Researcher: The target is an ECF-subfamily RNA polymerase sigma-70 factor from Flavobacteriaceae, and the site is a broad, mostly helical surface. The binder is a helical minibinder of 81 residues.

Target sequence: MNLCNHKTFETVYKKYSDGLYNYLYYTFGNQIEAEDVTQNVFLKLWERCKTVSLENIKSYLYTLGRNECLNIKKHEKVKIVFQKQKISDVNIESPEFNLEKNEFEQKLELVISNLKDGERQVFLMNRIDKKKYREIAEELNLSVKTIEKRMHNALVYLRTNVKEFNR

Starting binder: MSSEEEEEEEDEELEKALEKYLKQALEKLERFMKMLSDPGFAKSDAFLKFLKQAVQNMKLIMEAARALREVRRRRRRRRRR

Predicted structure:
């Protein structure tokens, strides 16, 4: 198969784009950045279509996405400027708007984005993907005890920072 | 350090960051436009999603350019005092 063929490229995009987005969001905690980086990864794939093989394509895409997310943190100062000036109609975080999400979901997403990366990853794998601690431990190559500790720390952070979690 | 000296250091760093961001963002936009112009890609289900990204990139570039001009103007005023 040749990735420069549009059918082949589209097949890879459909197969991996949602998974890549989830991986980036779970790891880095920012939905808007995860969406942007997912598209950037497939732009790079399109440009490199002659040199990238289909073997291990998932790992290749995930590595590109992770590296791109790490590079985005270099632009934090520019993002603060856009937010502070408020003289622009342009939403630098997302053009898709947050109109579909209620206030609690928006607050929860912000607090989740502030979790440590490993804690956020474990929390979302368990709560959204419904994976058991043993499954998470196998996928991350960590002990179940480590998974339990990360989950505990995530829940403590959420209880401290989201009053709806204190019942 | 005085409040004005802190502002100048922040503006100097900000100007450099905006210049780097603009250079990279313009290069990225050109790459997106090349992809969107490919007839094979234009037929794909992903086309609209990539087009929306390109439009967002254009808007961010315009805002960054405006911010860069404002920072440069602020810095010029400080140097003339």
């Amino acid at each position: 198969m040749n990735l420069c063929n549009h059918k082949t490229f589209e097949t890879v995009y459909k197969k991996y784009s949602d998974g890549l987005y989830n991986y980036l969001y779970y790891t880095f905690g920012n939905q808007i950045e995860a969406e942007d980086v997912t598209q950037n990864v497939f732009l790079k794939l399109w440009e490199r279509c002659k040199t990238v093989s289909l073997e291990n394509i998932k790992s290749y895409l995930y590595t590109l996405g992770r590296n791109e997310c790490l590079n985005i943190k270099k632009h934090e100062k520019v993002k603060i400027v856009f937010q502070k000036q408020k003289i622009s109609d342009v939403n630098i975080e997302s053009p898709e708007f947050n109109l579909e999400k209620n206030e609690f979901e928006q607050k929860l997403e912000l607090v989740i984005s502030n979790l440590k990366d490993g804690e956020r990853q474990v929390f979302l794998m368990n709560r959204i993907d419904k994976k058991k601690y043993r499954e998470i431990a196998e996928e991350l190559n960590l002990s179940v005890k480590t998974i339990e500790k990360r989950m505990h720390n995530a829940l403590v952070y959420l209880r401290t920072n989201v009053k709806e979690f204190n019942r | 350090m005085s409040s004005e000296e802190e502002e100048e250091e922040e503006d100097e760093e900000l100007e450099k960051a905006l210049e780097k961001y603009l250079k990279q963002a313009l290069e990225k936009l050109e790459r997106f436009m090349k992809m969107l112009s490919d007839p094979g890609f234009a037929k794909s289900d992903a086309f609209l999603k990539f087009l929306k990204q390109a439009v967002q990139n254009m808007k961010l570039i315009m805002e960054a350019a405006r911010a860069l001009r404002e920072v440069r103007r602020r810095r010029r005023r400080r140097r003339r005092r």

How do they meet?

Modeller: Every structure and outcome here is a computed prediction, untested by experiment. Binder helix 1 runs from target V78, V81 and F82, past D36 and N40, to a hydrophobic patch of F9, L43 and W46. Binder helix 3 covers target Y13, Q39 and F42 and also reaches F82. This is our working design until something improves on it.

Researcher: What do A17F and Q24F do in helix 1?

Modeller: They are predicted to be very harmful. Binder A17 and Q24 only graze target V78 and H75, respectively, and with both phenylalanines the binder has no reliable placement. The rings may be too bulky there.

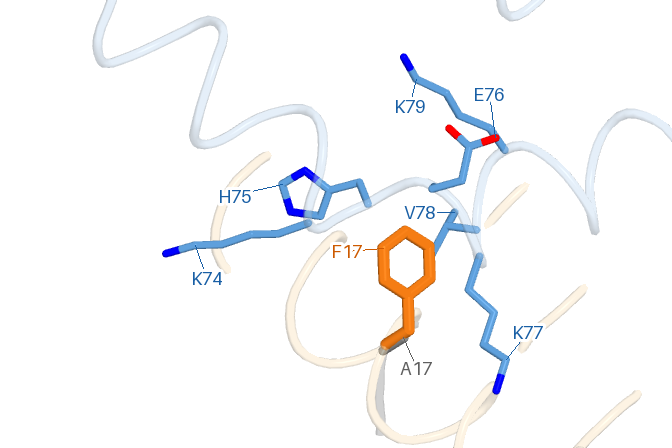
A17F near target H75, K77 and V78, with the old side chain gray, the new one orange and target residues blue. Each close-up shows one of several predicted models, with close polar atoms joined by dashes; the text counts only contacts that most of the models share.

Researcher: And R31A with Q53L?

Modeller: This pair is also predicted to be very harmful, leaving the complex uncertain. Binder R31 lies against target L43 and forms a salt bridge with E47, while binder Q53 hydrogen-bonds to target D36. Neither replacement can make those polar contacts, so either loss could matter.

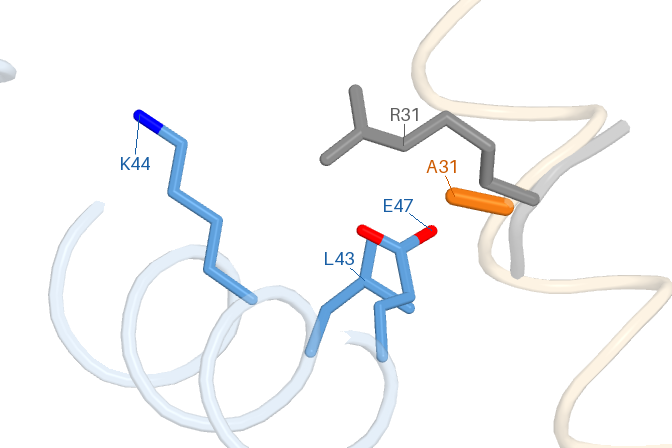
R31A beside target L43, K44 and E47.

Researcher: What about R31L alone?

Modeller: Even alone, it is predicted to be severely harmful, with no convincing pose. Leucine could in principle rest on target L43 but cannot pair with E47, which suggests that arginine's charge and reach matter.

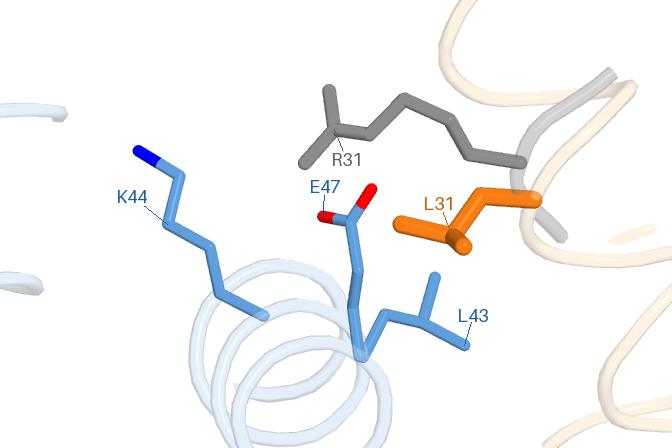
R31L with target L43, K44 and E47.

Researcher: How about F32Y and L48E?

Modeller: Together they are predicted to be helpful, and both enter the working design. In helix 1, binder Y32 keeps the ring's packing on target Q39 and L43 and adds hydrogen bonds to N40, including its backbone. In helix 3, binder L48 has no lasting partner, whereas glutamate forms a salt bridge with target R127. The binder also shifts, bringing its L22 and L26 onto target F104. Either mutation could supply the gain.

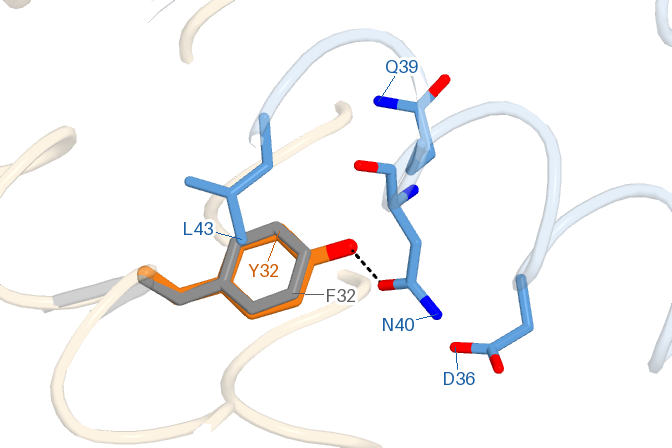
F32Y among target D36, Q39, N40 and L43.

Researcher: What happens with L60A and E63Q in helix 3?

Modeller: They are predicted to be harmless but bring no gain, so the working design stays. Both positions largely let go of target F82, while binder R69 gains a hydrogen bond to the backbone of target E100. Their packing seems dispensable, or is compensated.

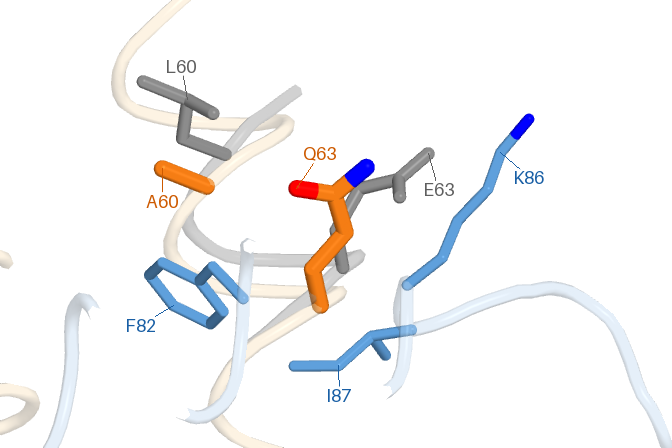
L60A and E63Q near target F82, K86 and I87.

Researcher: And M35E with G40A?

Modeller: These are predicted to be highly harmful, and the pose becomes unreliable. Binder M35 nestles against target F9, L43 and W46, where burying a charge would probably be costly. Binder G40, in helix 2, just brushes target H6, but its mutation may contribute too.

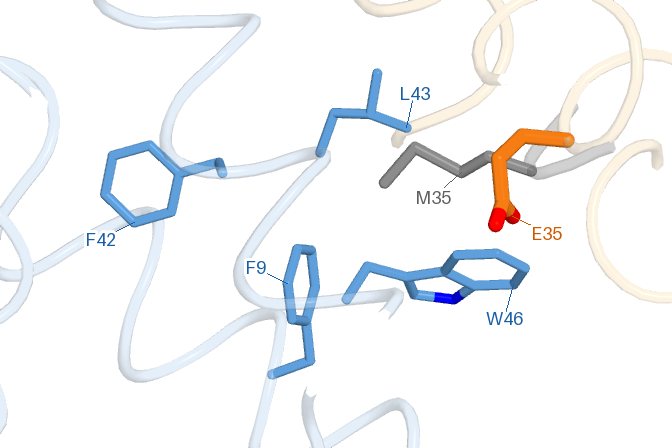
M35E against target F9, F42, L43 and W46.

Researcher: What about K28E and R73V?

Modeller: The combination is predicted to be very harmful, yielding no dependable complex. Binder K28 forms a salt bridge with target D36, so glutamate would plausibly be repelled. Binder R73 leans on target F97, which the shorter valine might not reach.

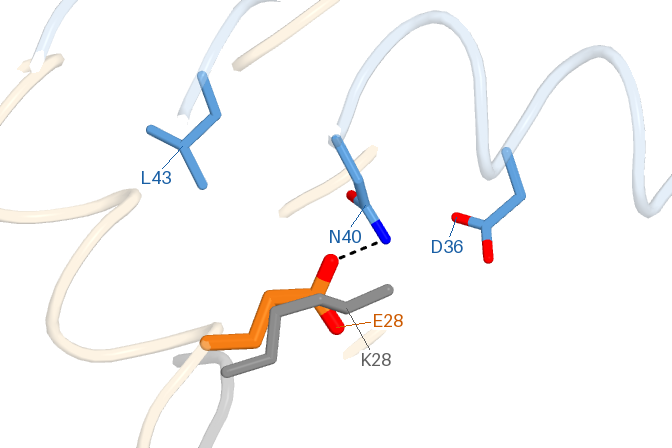
K28E near target D36, N40 and L43.

Researcher: Suppose helix 3 takes L51V and N57V.

Modeller: That is predicted to be strongly harmful, with the binder's position left in doubt. Binder L51 packs against target R127, while binder N57 has no regular partner. Valine is shorter than leucine and a poor helix former, so lost reach or a weakened helix could be responsible.

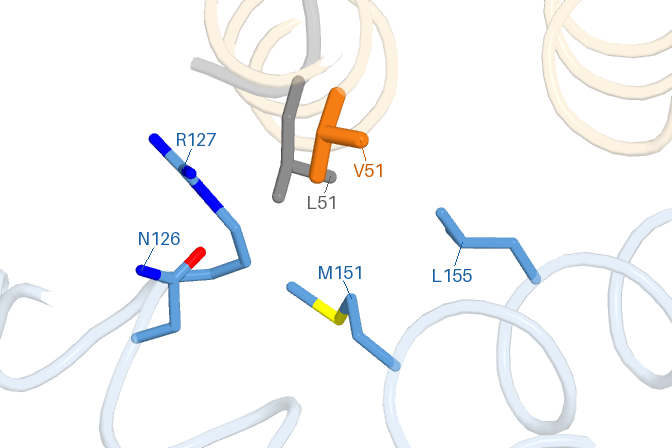
L51V beside target N126, R127, M151 and L155.

Researcher: And L51V alongside Q24E and K49L?

Modeller: Again the mutations are predicted to be very harmful, and no trustworthy pose emerges. In the working design, binder Q24 hydrogen-bonds to target H75, and binder K49 skims target Y13 and Q39. Suspicion falls on the recurring L51V, though neither design isolates it.

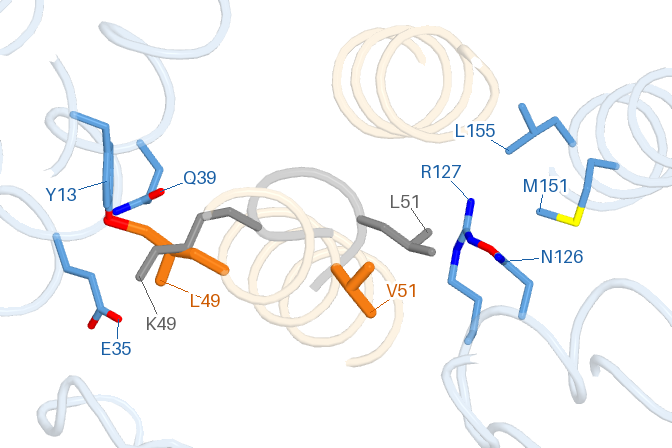
K49L and L51V with target Y13, Q39, R127 and M151.

Researcher: What do L14I, G40E and Q56K do?

Modeller: They are predicted to be helpful, and all join the working design. Where glycine hardly meets the target, binder E40 lies against target N5, H6 and W46 and hydrogen-bonds to H6, including its backbone. Binder K56 gives a previously idle position a salt bridge with target E35, and binder I14 keeps leucine's contact with target V81. The new polar contacts are plausible causes, but the pose shifts too, and the credit cannot be divided.

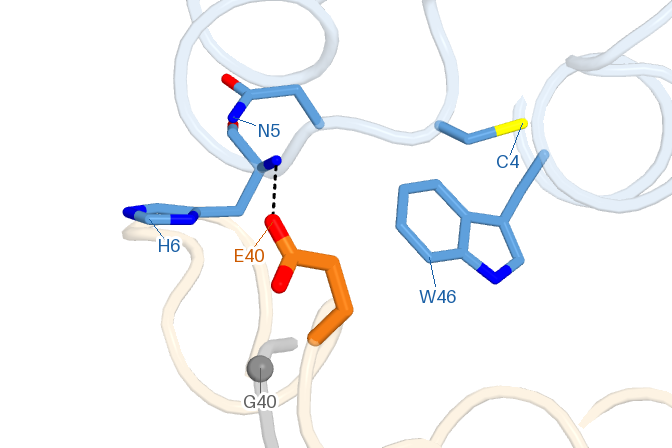
G40E beside target C4, N5, H6 and W46.

Researcher: How about Y32S with F41M?

Modeller: Removing these rings is predicted to be harmful. Binder S32 loses tyrosine's hydrogen bonds to target N40 and its packing on Q39, and scarcely reaches L43. Binder M41 still contacts target F9 and W46 in the shifted pose, so position 32 looks the likelier cause.

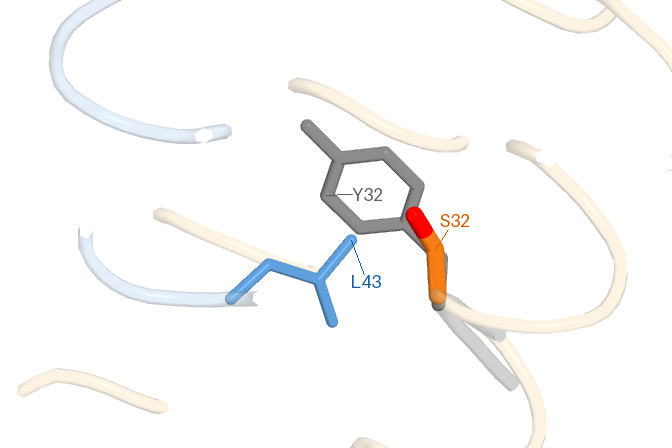
Y32S next to target L43.

Researcher: And A67V by itself?

Modeller: It is predicted to be helpful and is carried forward. In helix 3, binder A67 only grazes target F82, Q85 and I87, whereas valine packs against F82 and Q85, apparently filling spare room. The pose adjusts, and binder L22 and L26 regain contact with target F104.

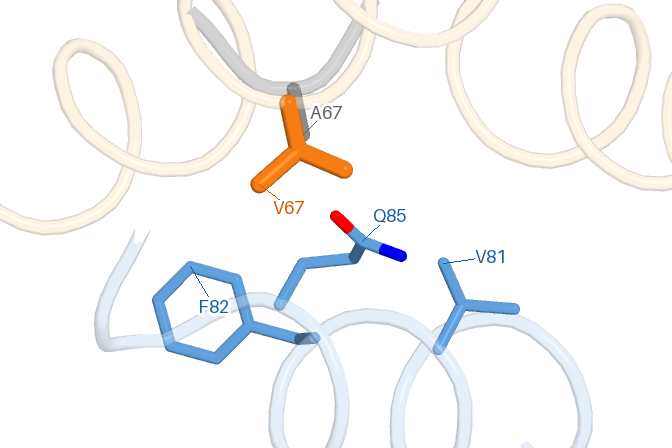
A67V near target V81, F82 and Q85.

Researcher: What about M33L, E48L and R66A?

Modeller: The set is predicted to be harmless, roughly a tie, and is not kept. Binder position 33 gives up target L158 and R159, position 48 loses its salt bridge with target R127, and position 66 loses faint contact with target I92 and E105. The binder moves and its D38 meets target W46, but the contacts do not fully explain the tolerance.

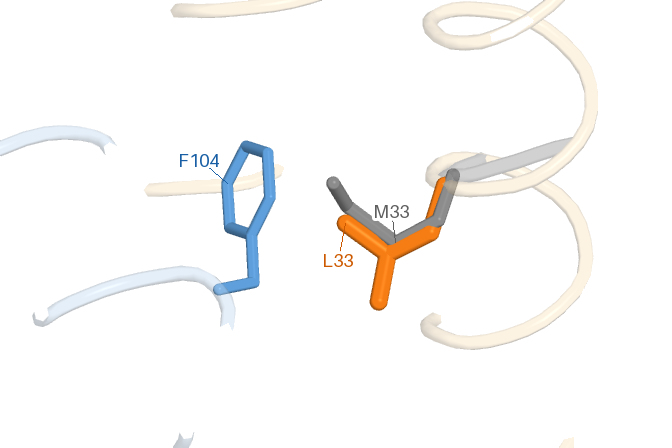
M33L shown with target F104.

Researcher: And K34E with F41I?

Modeller: Those are predicted to be very harmful. Binder I41 keeps target W46 but loses F9. Binder position 34 touches target R159 with either charge. The missing aromatic packing may matter, although with contacts both gained and lost elsewhere, the size of the drop is hard to explain.

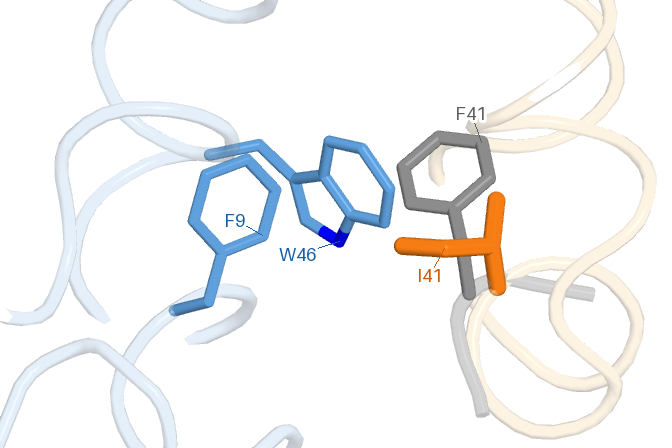
F41I beside target F9 and W46.

Researcher: What does Q53E do?

Modeller: This mutation is predicted to be harmful. Binder E53 still lies against target Q39, but glutamine's hydrogen bond to target D36 gives way to neighbouring negative charges. Since size hardly changes, repulsion and the lost hydrogen-bond donor are the likely reasons.

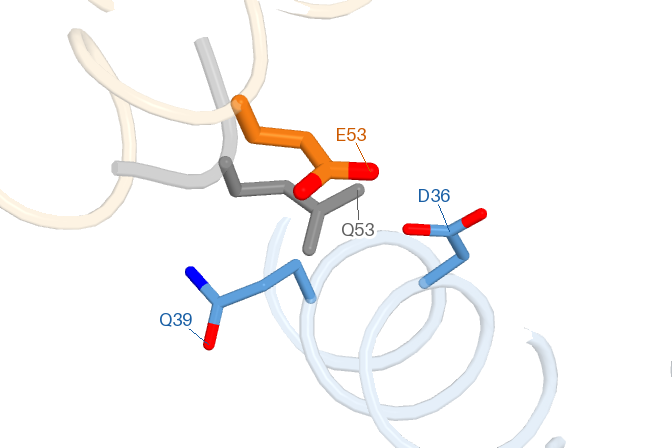
Q53E with target D36 and Q39.

Researcher: How about A17G, L51I and V55M?

Modeller: They are predicted to be harmful. Binder L51 rests on target R127 and M151, and binder V55 on R127, but neither replacement holds a contact, suggesting that shape matters as well as hydrophobicity. Binder position 17 stays marginal to target V78, though glycine may loosen helix 1.

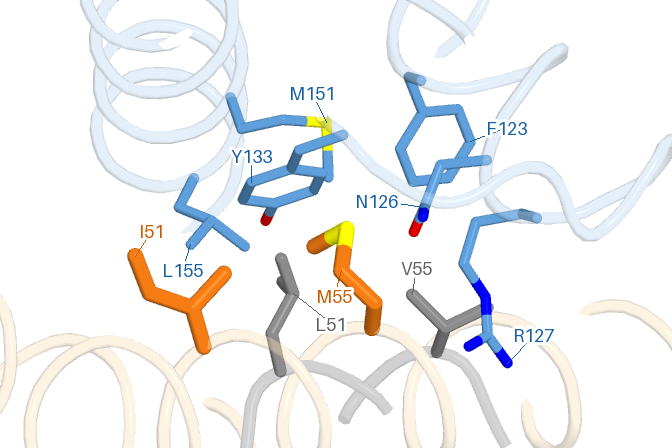
L51I and V55M near target R127, Y133, M151 and L155.

Researcher: And F50M alone?

Modeller: It is predicted to be severely harmful. Binder F50, in helix 3, sits among target F9, Y13, Q39 and F42, and with methionine no credible complex appears. A flexible chain probably cannot replace a broad ring in that aromatic pocket.

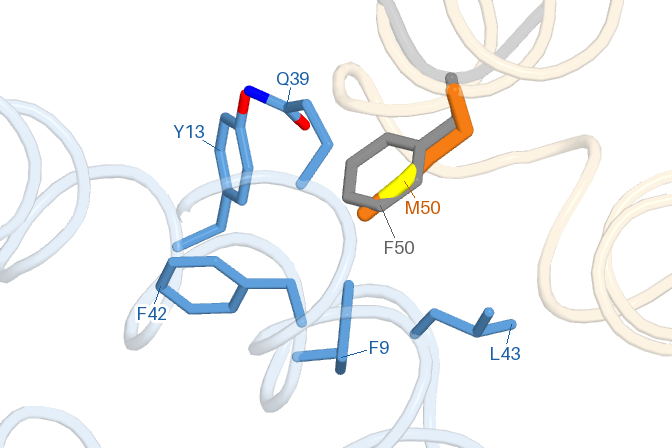
F50M among target F9, Y13, Q39, F42 and L43.

Researcher: What about L26M and A64I?

Modeller: The pair is predicted to be helpful and enters the working design. Binder M26 keeps target F104 and adds F165, while losing a backbone hydrogen bond to target N166. Binder I64 settles against target F82, which alanine hardly reaches, and binder L18 returns to that ring. Fuller hydrophobic packing at either site could explain the gain.

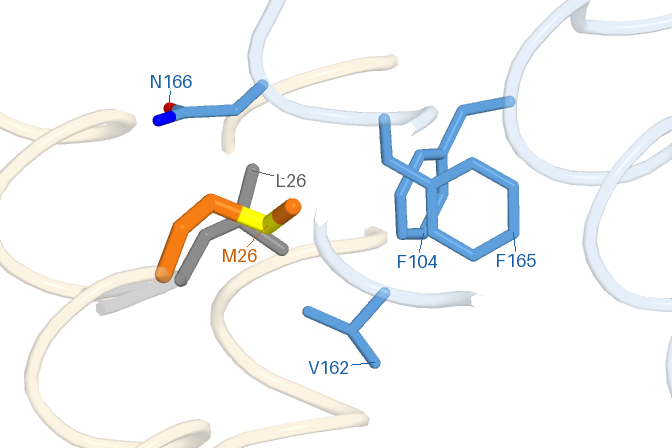
L26M near target F104, V162, F165 and N166.

Researcher: Which design is best overall?

Modeller: That one, which is predicted to be far better than the start and has a confidently modelled interface. It carries L14I, L26M, F32Y, G40E, L48E, Q56K, A64I and A67V.

Final binder: MSSEEEEEEEDEEIEKALEKYLKQAMEKLERYMKMLSDPEFAKSDAFEKFLKQAVKNMKLIMEIARVLREVRRRRRRRRRR

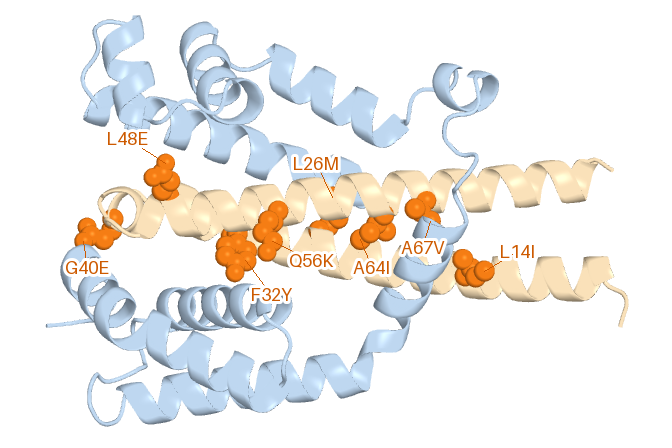
The whole final complex, with the target pale blue, the binder pale orange and side chains that differ from the start as orange spheres.

Researcher: So what does this target want from a binder?

Modeller: The predictions favor a hydrophobic core against target F9, Y13, F42, L43 and W46. The clearest case is the aromatic ring of binder F50, while binder M35 and F41 have support from combined mutations. They also favor nonpolar side chains that fill space: binder V67 and probably I64 against target F82, and probably binder M26 against target F104 and F165. Leucine appears to fit binder position 51, which ends up against target M151 and L155.

Around that packing, they favor matched polar groups: binder R31 with target E47, binder Q53 with target D36, binder Y32 with target N40, and binder E40 with target H6. Binder K28 and K56 finish paired with target E68 and D36, respectively. Their partners change along the way, so positive charge near these acids may matter more than a particular salt bridge.

The predictions argue against acids facing target D36, charge at binder position 35, and removing the rings at binder positions 32, 41 and 50. More tentatively, they disfavor beta-branched residues at binder position 51 and bulky rings at both 17 and 24.